A nanobody against PaREP2b

The target is PaREP2b from Thermoproteaceae, possibly a single domain of it: MRPPVKAVWTSRRKTPDGYYVVVLGLYAKEALGVEAKPAGRFYIYKTKSWQEVLRLINKARELGLDVRT

The starting binder is a nanobody of 122 residues: QVQLQESGGGLVQPGGSLRLSCSASGSISNIHLWGWYRQALGKQRELVANITSSGLAKYIDSVKGRFTISRDNAKNMVYLQMNSLKPEDTAVYFCNAQVLRGRGPVDTPDYWGQGTQVTVSS

Backbone model:
């Protein structure tokens, strides 16, 4: 499965070390202004705060990005 | 403080073209996202197009192929070239700028222009 470049993918699951993960296409990473690490053709943003993930999701929806949770 | 000023609106016949411009002034150093939005009478404001600092653009389906967003980073300007205009494009068009100000991505402030009227009449 290949997320589109405008994709924002996340879930409520944490990594074993306590991070929420947000997977971003290139457009989404740039439009949201996040500092994210490349992972193949996508970008990974991590945070320990679910509140930050929710804020990112809300902003992404305002920008018309393709949000999948 | 950042101030945005739109220009280039007006009255045009269907099928015509207009080019909107928006300039940013004030204490602005770092616009990571420009956008054009529009609001028709009695409707909610809607996104038309966004463009990132590296020039990646996104458009709503109803304007794809007809509108082109572009930016000039050196001049802090954004443009919207509107071709093949239709009466349904009639609206007040607003520019929007998002400036990185804090460390977190969700803390970026939005700035809005006052709007410029575009009227496409038969």
């Amino acid at each position: 499965m290949r997320p589109p470049v405008k994709a924002v993918w996340t879930s409520r699951r944490k990594t074993p070390d306590g991070y929420y993960v947000v997977v971003l296409g290139l457009y989404a990473k740039e439009a949201l202004g996040v500092e994210a690490k490349p992972a193949g053709r996508f970008y990974i943003y991590k945070t320990k705060s679910w509140q930050e993930v929710l804020r990112l999701i809300n902003k992404a929806r305002e920008l018309g990005l393709d949000v999948r949770t | 403080q950042v101030q945005l000023q739109e220009s280039g609106g007006g009255l045009v016949q269907p099928g015509g073209s207009l080019r909107l411009s928006c300039s940013a002034s004030g204490s602005i150093s770092n616009i990571h996202l420009w956008g054009w939005y529009r609001q028709a009478l009695g409707k909610q404001r809607e996104l038309v197009a966004n463009i990132t600092s590296s020039g990646l653009a996104k458009y709503i389906d109803s304007v794809k192929g007809r509108f082109t967003i572009s930016r000039d980073n050196a001049k802090n300007m954004v443009y919207l070239q509107m071709n093949s205009l239709k009466p349904e494009d009639t609206a007040v068009y607003f520019c929007n700028a998002q400036v990185l100000r804090g460390r977190g991505p969700v803390d970026t402030p939005d700035y809005w222009g006052q709007g410029t009227q575009v009227t496409v009449s038969s």

The site is largely helical. One stretch of the target presents Leu26, Tyr27, Glu30, Ala31 and Leu32, and another presents Glu52, Arg55, Leu56, Lys59, Glu62 and Leu63, with the loop residues Lys6, Gly33 and Val34 nearby. At the outset, the binder's CDR1 lies against Ala31, Gly33 and Leu63, its CDR2 covers Tyr27 and hydrogen-bonds to Glu30, and its CDR3 forms salt bridges with Arg55 and Lys59. Nanobody numbering is sequential along the chain.

All structures here are computed, and every effect on binding is judged from those models rather than measured.

The first mutant changes Thr52 to Ile and Ala57 to Val in CDR2, and it ranks worse than the starting design. Thr52 lies against the target's Tyr27, Glu30 and Ala31 and hydrogen-bonds to Glu30, while Ala57 only grazes Tyr27. Isoleucine has no hydroxyl for that bond, a plausible cause, but the mutant cannot be placed reliably and either edit may be responsible.

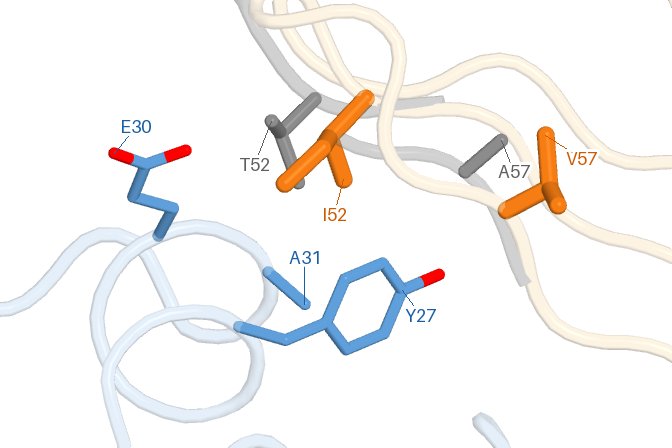
Thr52 to Ile and Ala57 to Val by the target's Tyr27, Glu30 and Ala31, with old side chains gray, new ones orange and target residues blue. In every panel, a dashed line is a polar contact in that particular model; the text counts only contacts that most of the models share.

Changing Gln98 to Arg and Leu100 to Lys in CDR3 gives a predicted gain. Both old residues hardly reach the target. Arg98 forms a salt bridge with its Glu62 and rests on Leu63, despite the nearby positive charge of Lys59, while Lys100 meets Gly33 and pairs with Glu35. The target's Lys59 trades its salt bridge with the binder's Asp110 for hydrogen bonds to Pro105 and Thr108. The new charge pairs probably help, and this mutant becomes the current lead.

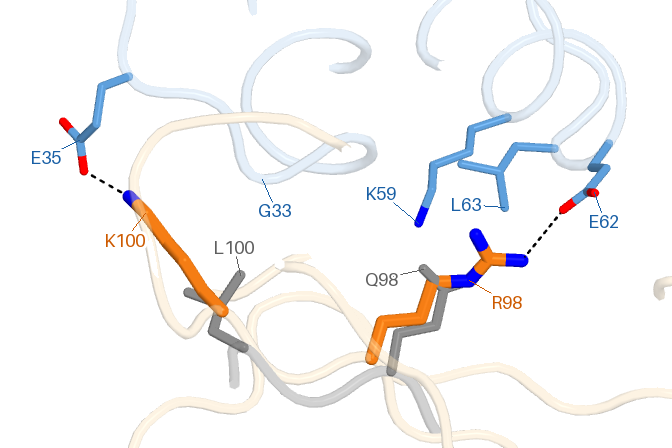
Gln98 to Arg and Leu100 to Lys with the target's Gly33, Glu35, Lys59, Glu62 and Leu63.

With Lys58 to Ile in CDR2 and Pro105 to Thr in CDR3, the ranking is about level. Ile58 touches the target's Lys6 and Tyr27 but lacks lysine's hydrogen bonds to the backbone of Leu63 and Gly64. Thr105 loses proline's contacts with the target's Val34, Leu56 and Lys59, yet the binder's Val106 takes them over, which may explain the even result. Neither edit is kept.

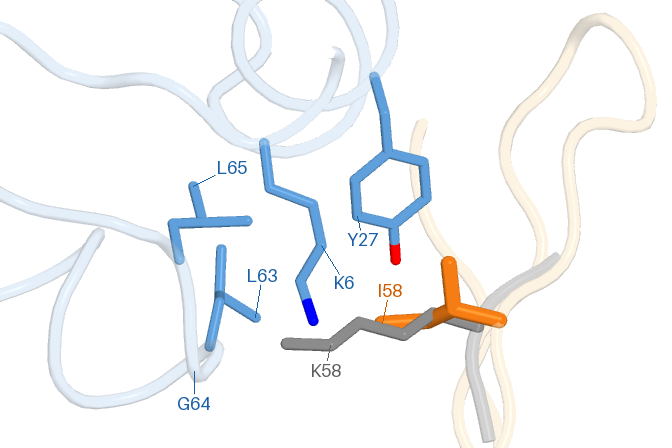
Lys58 to Ile near the target's Lys6, Tyr27, Leu63 and Gly64.

Leu56 to Phe and Lys58 to Arg, both in CDR2, bring a predicted loss. In the current lead, the binder's Leu56 sits on the target's Leu26 and Tyr27, and Lys58 also leans on Tyr27. Larger side chains might crowd this surface, but no dependable model of the complex emerges to show it.

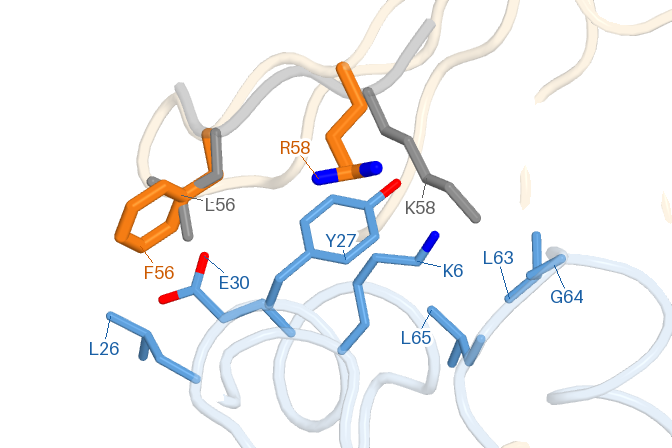
Leu56 to Phe and Lys58 to Arg beside the target's Lys6, Leu26, Tyr27 and Glu30.

A mutant combining Leu33 to Asp in CDR1 with Thr52 to Trp ranks far worse. Its placement is uncertain, but both edits could do harm. Aspartate puts a charge where leucine covers the target's nonpolar Ala31 and Leu63, and tryptophan replaces a small hydrogen-bonding partner of Glu30 with a bulky ring.

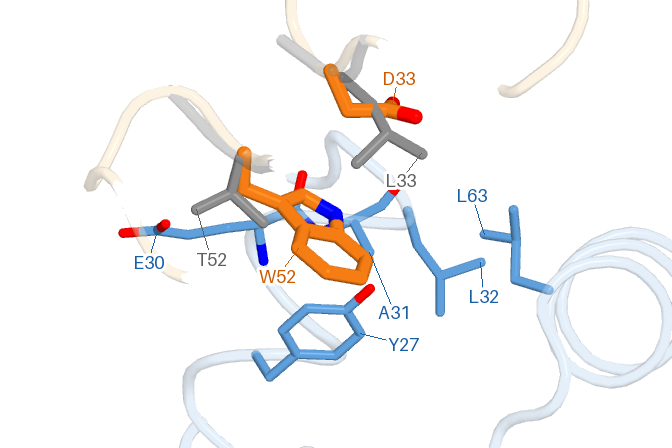
Leu33 to Asp and Thr52 to Trp, laid onto the earlier pose, with the target's Tyr27, Glu30, Ala31 and Leu63.

Ser53 to Asp, a single CDR2 edit, causes a large predicted loss. The serine only brushes the target's Glu30, but the binder's Thr52 and Ser54 on either side hydrogen-bond to that glutamate. A second carboxylate here would likely repel it, although the mutant yields no trustworthy pose to confirm this.

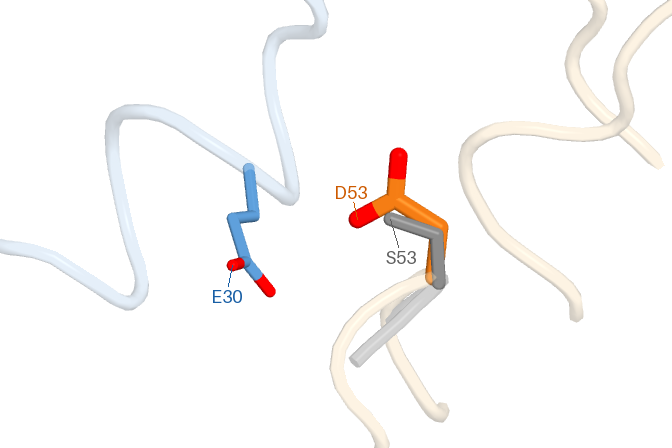
Ser53 to Asp, laid onto the earlier pose, next to the target's Glu30.

Leu56 to Lys, together with Arg103 to Glu in CDR3, ranks far worse. Lysine brings a charge to the hydrophobic contact with the target's Leu26 and Tyr27. Arg103 only skims the target's Gly33, Val34 and Glu35, but reversing its charge could set it against Glu35. The binding mode is unresolved, so both explanations remain tentative.

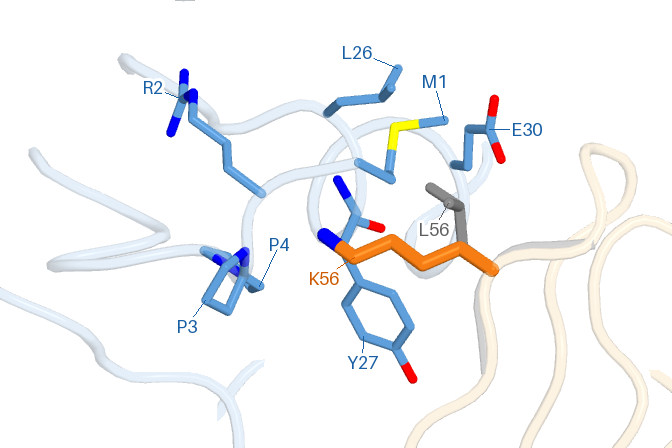
Leu56 to Lys, laid onto the earlier pose, near the target's Leu26, Tyr27 and Glu30.

For Leu56 to Gly with Thr108 to Tyr in CDR3, the prediction is a large loss. Glycine leaves no side chain to cover the target's Leu26 and Tyr27, and tyrosine displaces a compact residue that hydrogen-bonds to its Lys59. Either could matter, and the mutant finds no convincing position on the target.

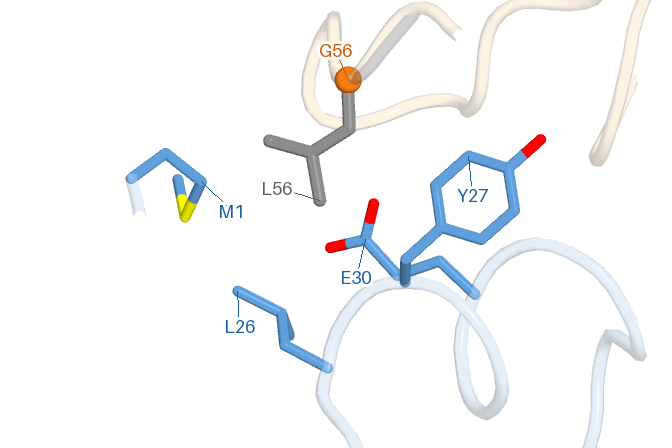
Leu56 to Gly, laid onto the earlier pose, by the target's Leu26, Tyr27 and Glu30.

Leu56 to Met and Lys100 to Ser leave the ranking essentially unchanged. Methionine, flexible and nonpolar, keeps the contacts with the target's Leu26 and Tyr27 and also reaches Glu30. Serine gives up the salt bridge to the target's Glu35, suggesting that this pair is dispensable, unless methionine or a new hydrogen bond from the binder's Asn50 to Tyr27 compensates. The current lead stays.

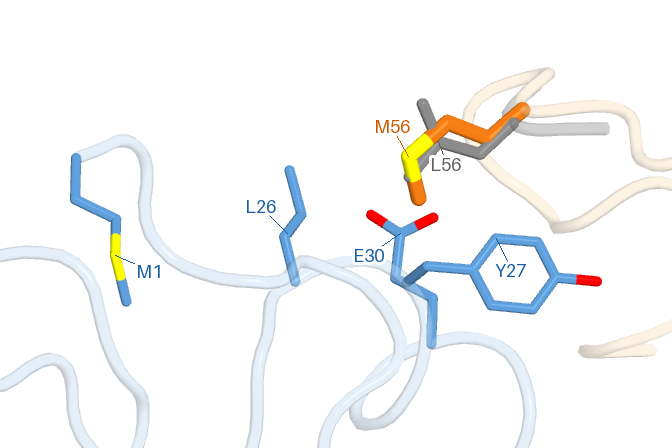
Leu56 to Met against the target's Leu26, Tyr27 and Glu30.

The mutant with Ala57 to Thr and, in CDR3, Val106 to Leu ranks better. Threonine, like alanine, scarcely meets the target's Tyr27. Leucine extends valine's contact with the target's Arg55 to Glu52, plausibly by lying along the nonpolar stems of these charged side chains. The contacts point to Leu106, though it is not tested alone, and both edits enter the current lead.

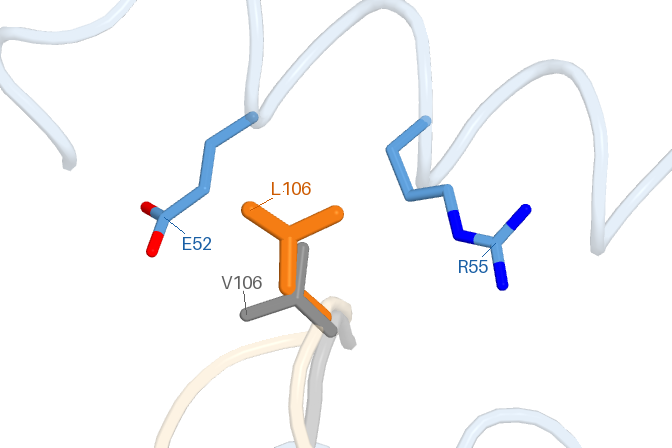
Val106 to Leu with the target's Glu52 and Arg55.

Gly104 to Arg in CDR3 produces no clear predicted change. Glycine lies at the fringe of the target's Tyr45 and Glu52, and arginine finds no consistent partner. The binder's Leu106 gains contact with Val34 while its Pro105 leaves Tyr45 and Glu52, perhaps an even exchange. The edit is set aside.

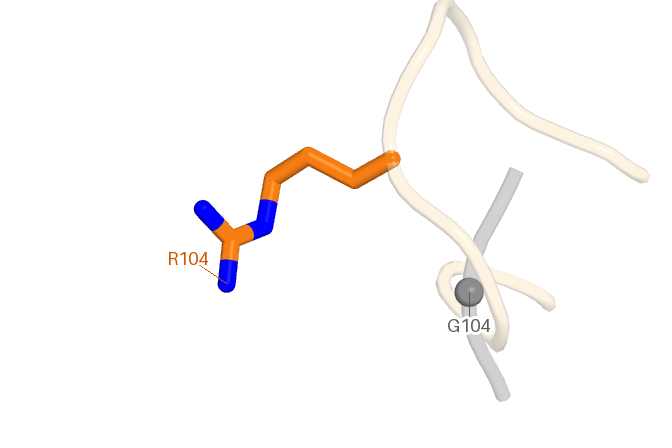
Gly104 to Arg, with the old binder laid onto the new pose and no target residue near enough to draw.

Leu33 to Glu ranks far worse. The leucine bridges the target's Ala31 and Leu63, and a carboxylate there would have to shed water without a charged partner among those residues. The mutant has no reliable pose, but this lone edit supports the inference that position 33 needs a hydrophobic side chain.

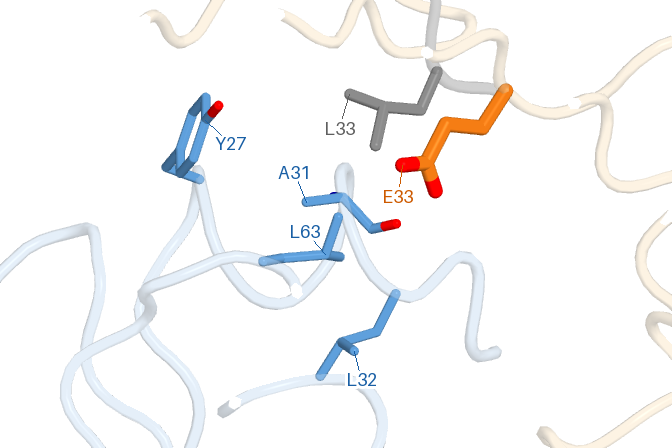
Leu33 to Glu among the target's Tyr27, Ala31, Leu32 and Leu63.

From Lys58 to Asp comes a predicted gain. Lysine lies against the target's Lys6, Tyr27 and Gly64, placing two positive charges together. Aspartate keeps the contacts with Lys6 and Tyr27 and forms a salt bridge with Lys6. Turning a likely repulsion into an attraction is the simplest explanation, and Asp58 joins the current lead.

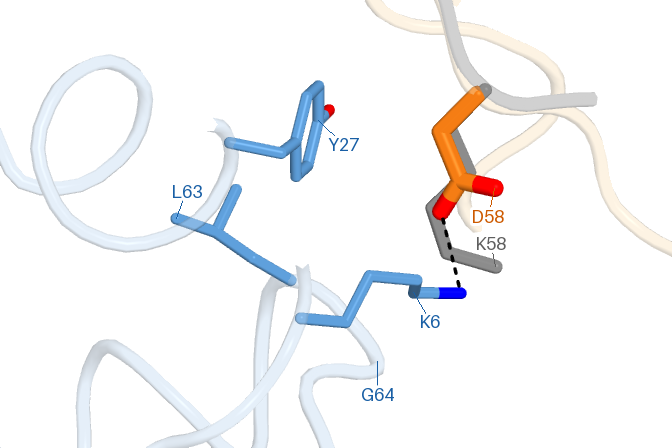
Lys58 to Asp near the target's Lys6, Tyr27, Leu63 and Gly64.

His32 to Phe in CDR1, paired with Gly104 to Arg, ranks better. Histidine hydrogen-bonds to the backbone of the target's Glu30 and touches Leu32 and Gly33. Phenylalanine gives up that bond but spreads its ring across Ala31, Leu32 and Gly33. Arg104 again has no lasting contact and made little difference alone, so the ring is the likelier source of the gain. Both edits are carried forward.

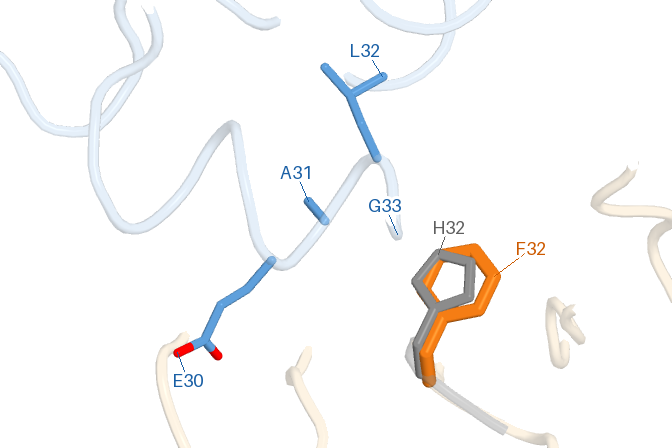
His32 to Phe over the target's Glu30, Ala31, Leu32 and Gly33.

Changing Phe32 to Tyr and Leu33 to Pro results in a large predicted loss. Tyr32 retains only the target's Gly33, and Pro33 keeps Ala31 but no longer reaches Leu63. The binder's Arg98 also parts from Glu62 and Leu63. New hydrogen bonds from the binder's Tyr37 to Glu62 and Asn50 to Tyr27 apparently cannot make up for these losses.

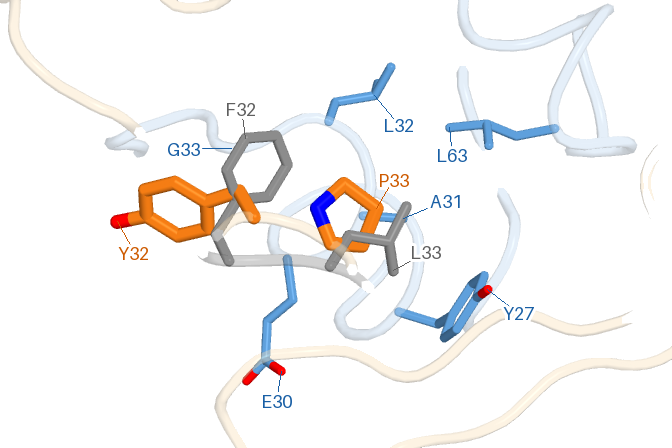
Phe32 to Tyr and Leu33 to Pro with the target's Ala31, Leu32, Gly33 and Leu63.

Asp58 to Val with Thr108 to Lys ranks worse. Valine still touches the target's Lys6 and Tyr27 but cannot form the salt bridge. Lys108 abandons threonine's hydrogen bond to the target's Lys59 and lies by Gly33, while the binder's Arg98 shifts from Glu62 and Leu63 toward Ala31 and Lys59. The lost polar contacts probably account for the decline.

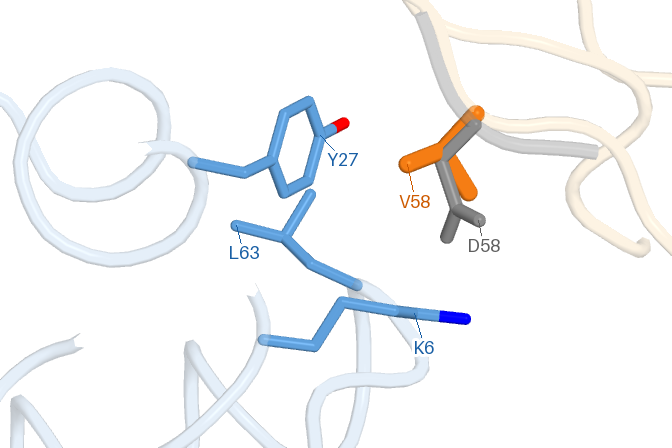
Asp58 to Val beside the target's Lys6, Tyr27 and Leu63.

Thr57 to Arg is about neutral in the prediction. Both side chains make only glancing contact with the target's Tyr27, so this position seems to contribute little directly. Threonine is retained.

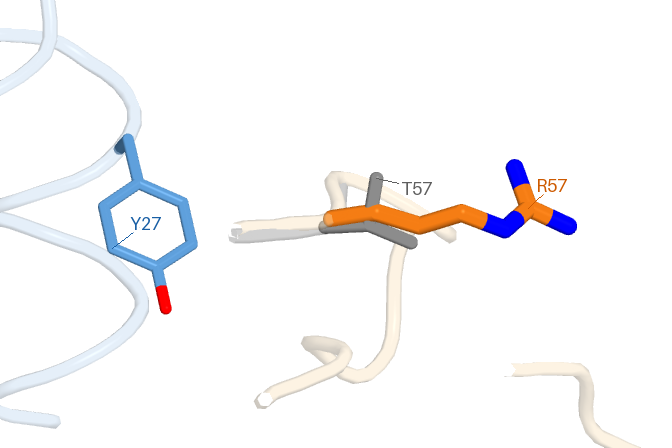
Thr57 to Arg near the target's Tyr27.

Phe32 to Met and Asp107 to Glu in CDR3 give a predicted loss. Methionine keeps the target's Leu32 and Gly33 but misses Ala31, and the binder's Leu47 and Lys100 slip off Leu63 and Gly33, respectively. Asp107 by now hardly meets the target's Arg55, and glutamate makes no stable contact. Losing the flat ring is the more likely cause, although the edits are not separated.

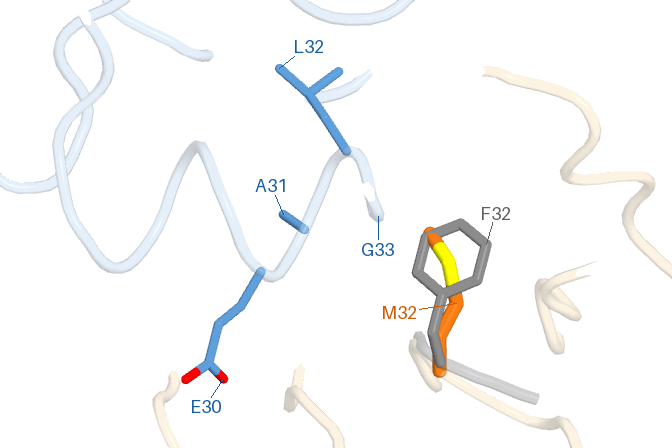
Phe32 to Met by the target's Glu30, Ala31, Leu32 and Gly33.

The best design overall carries His32 to Phe, Ala57 to Thr, Lys58 to Asp, Gln98 to Arg, Leu100 to Lys, Gly104 to Arg and Val106 to Leu. It ranks far better than the start, and its interface is predicted with confidence: QVQLQESGGGLVQPGGSLRLSCSASGSISNIFLWGWYRQALGKQRELVANITSSGLTDYIDSVKGRFTISRDNAKNMVYLQMNSLKPEDTAVYFCNARVKRGRRPLDTPDYWGQGTQVTVSS

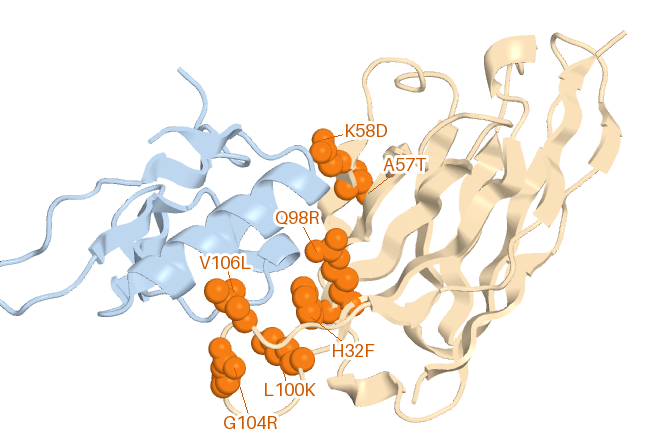
The whole final complex, with the target pale blue, the binder pale orange and side chains that differ from the start as orange spheres.

Against this target, the predictions favor hydrophobic cover with a few well-placed polar partners. They favor phenylalanine at binder position 32 over the target's Ala31 to Gly33, leucine at 33 between Ala31 and Leu63, leucine or perhaps methionine at 56 on Leu26 and Tyr27, and leucine at 106 along Val34, Glu52, Arg55 and Leu56. Around these, the models favor small hydroxyl side chains at binder positions 52 and 54 for the target's Glu30 and at 108 for Lys59, aspartate at 58 for Lys6, and arginine at 98 for Glu62. Positions 57, 100 and 104 appear more tolerant.

The clearest things to avoid are acidic side chains at binder positions 33 and 53, each a large predicted loss on its own. Paired edits also caution against proline at 33, larger hydrophobic residues at 52, glycine, lysine or phenylalanine at 56, and changes that pull Arg98 away from the target's Glu62 and Leu63.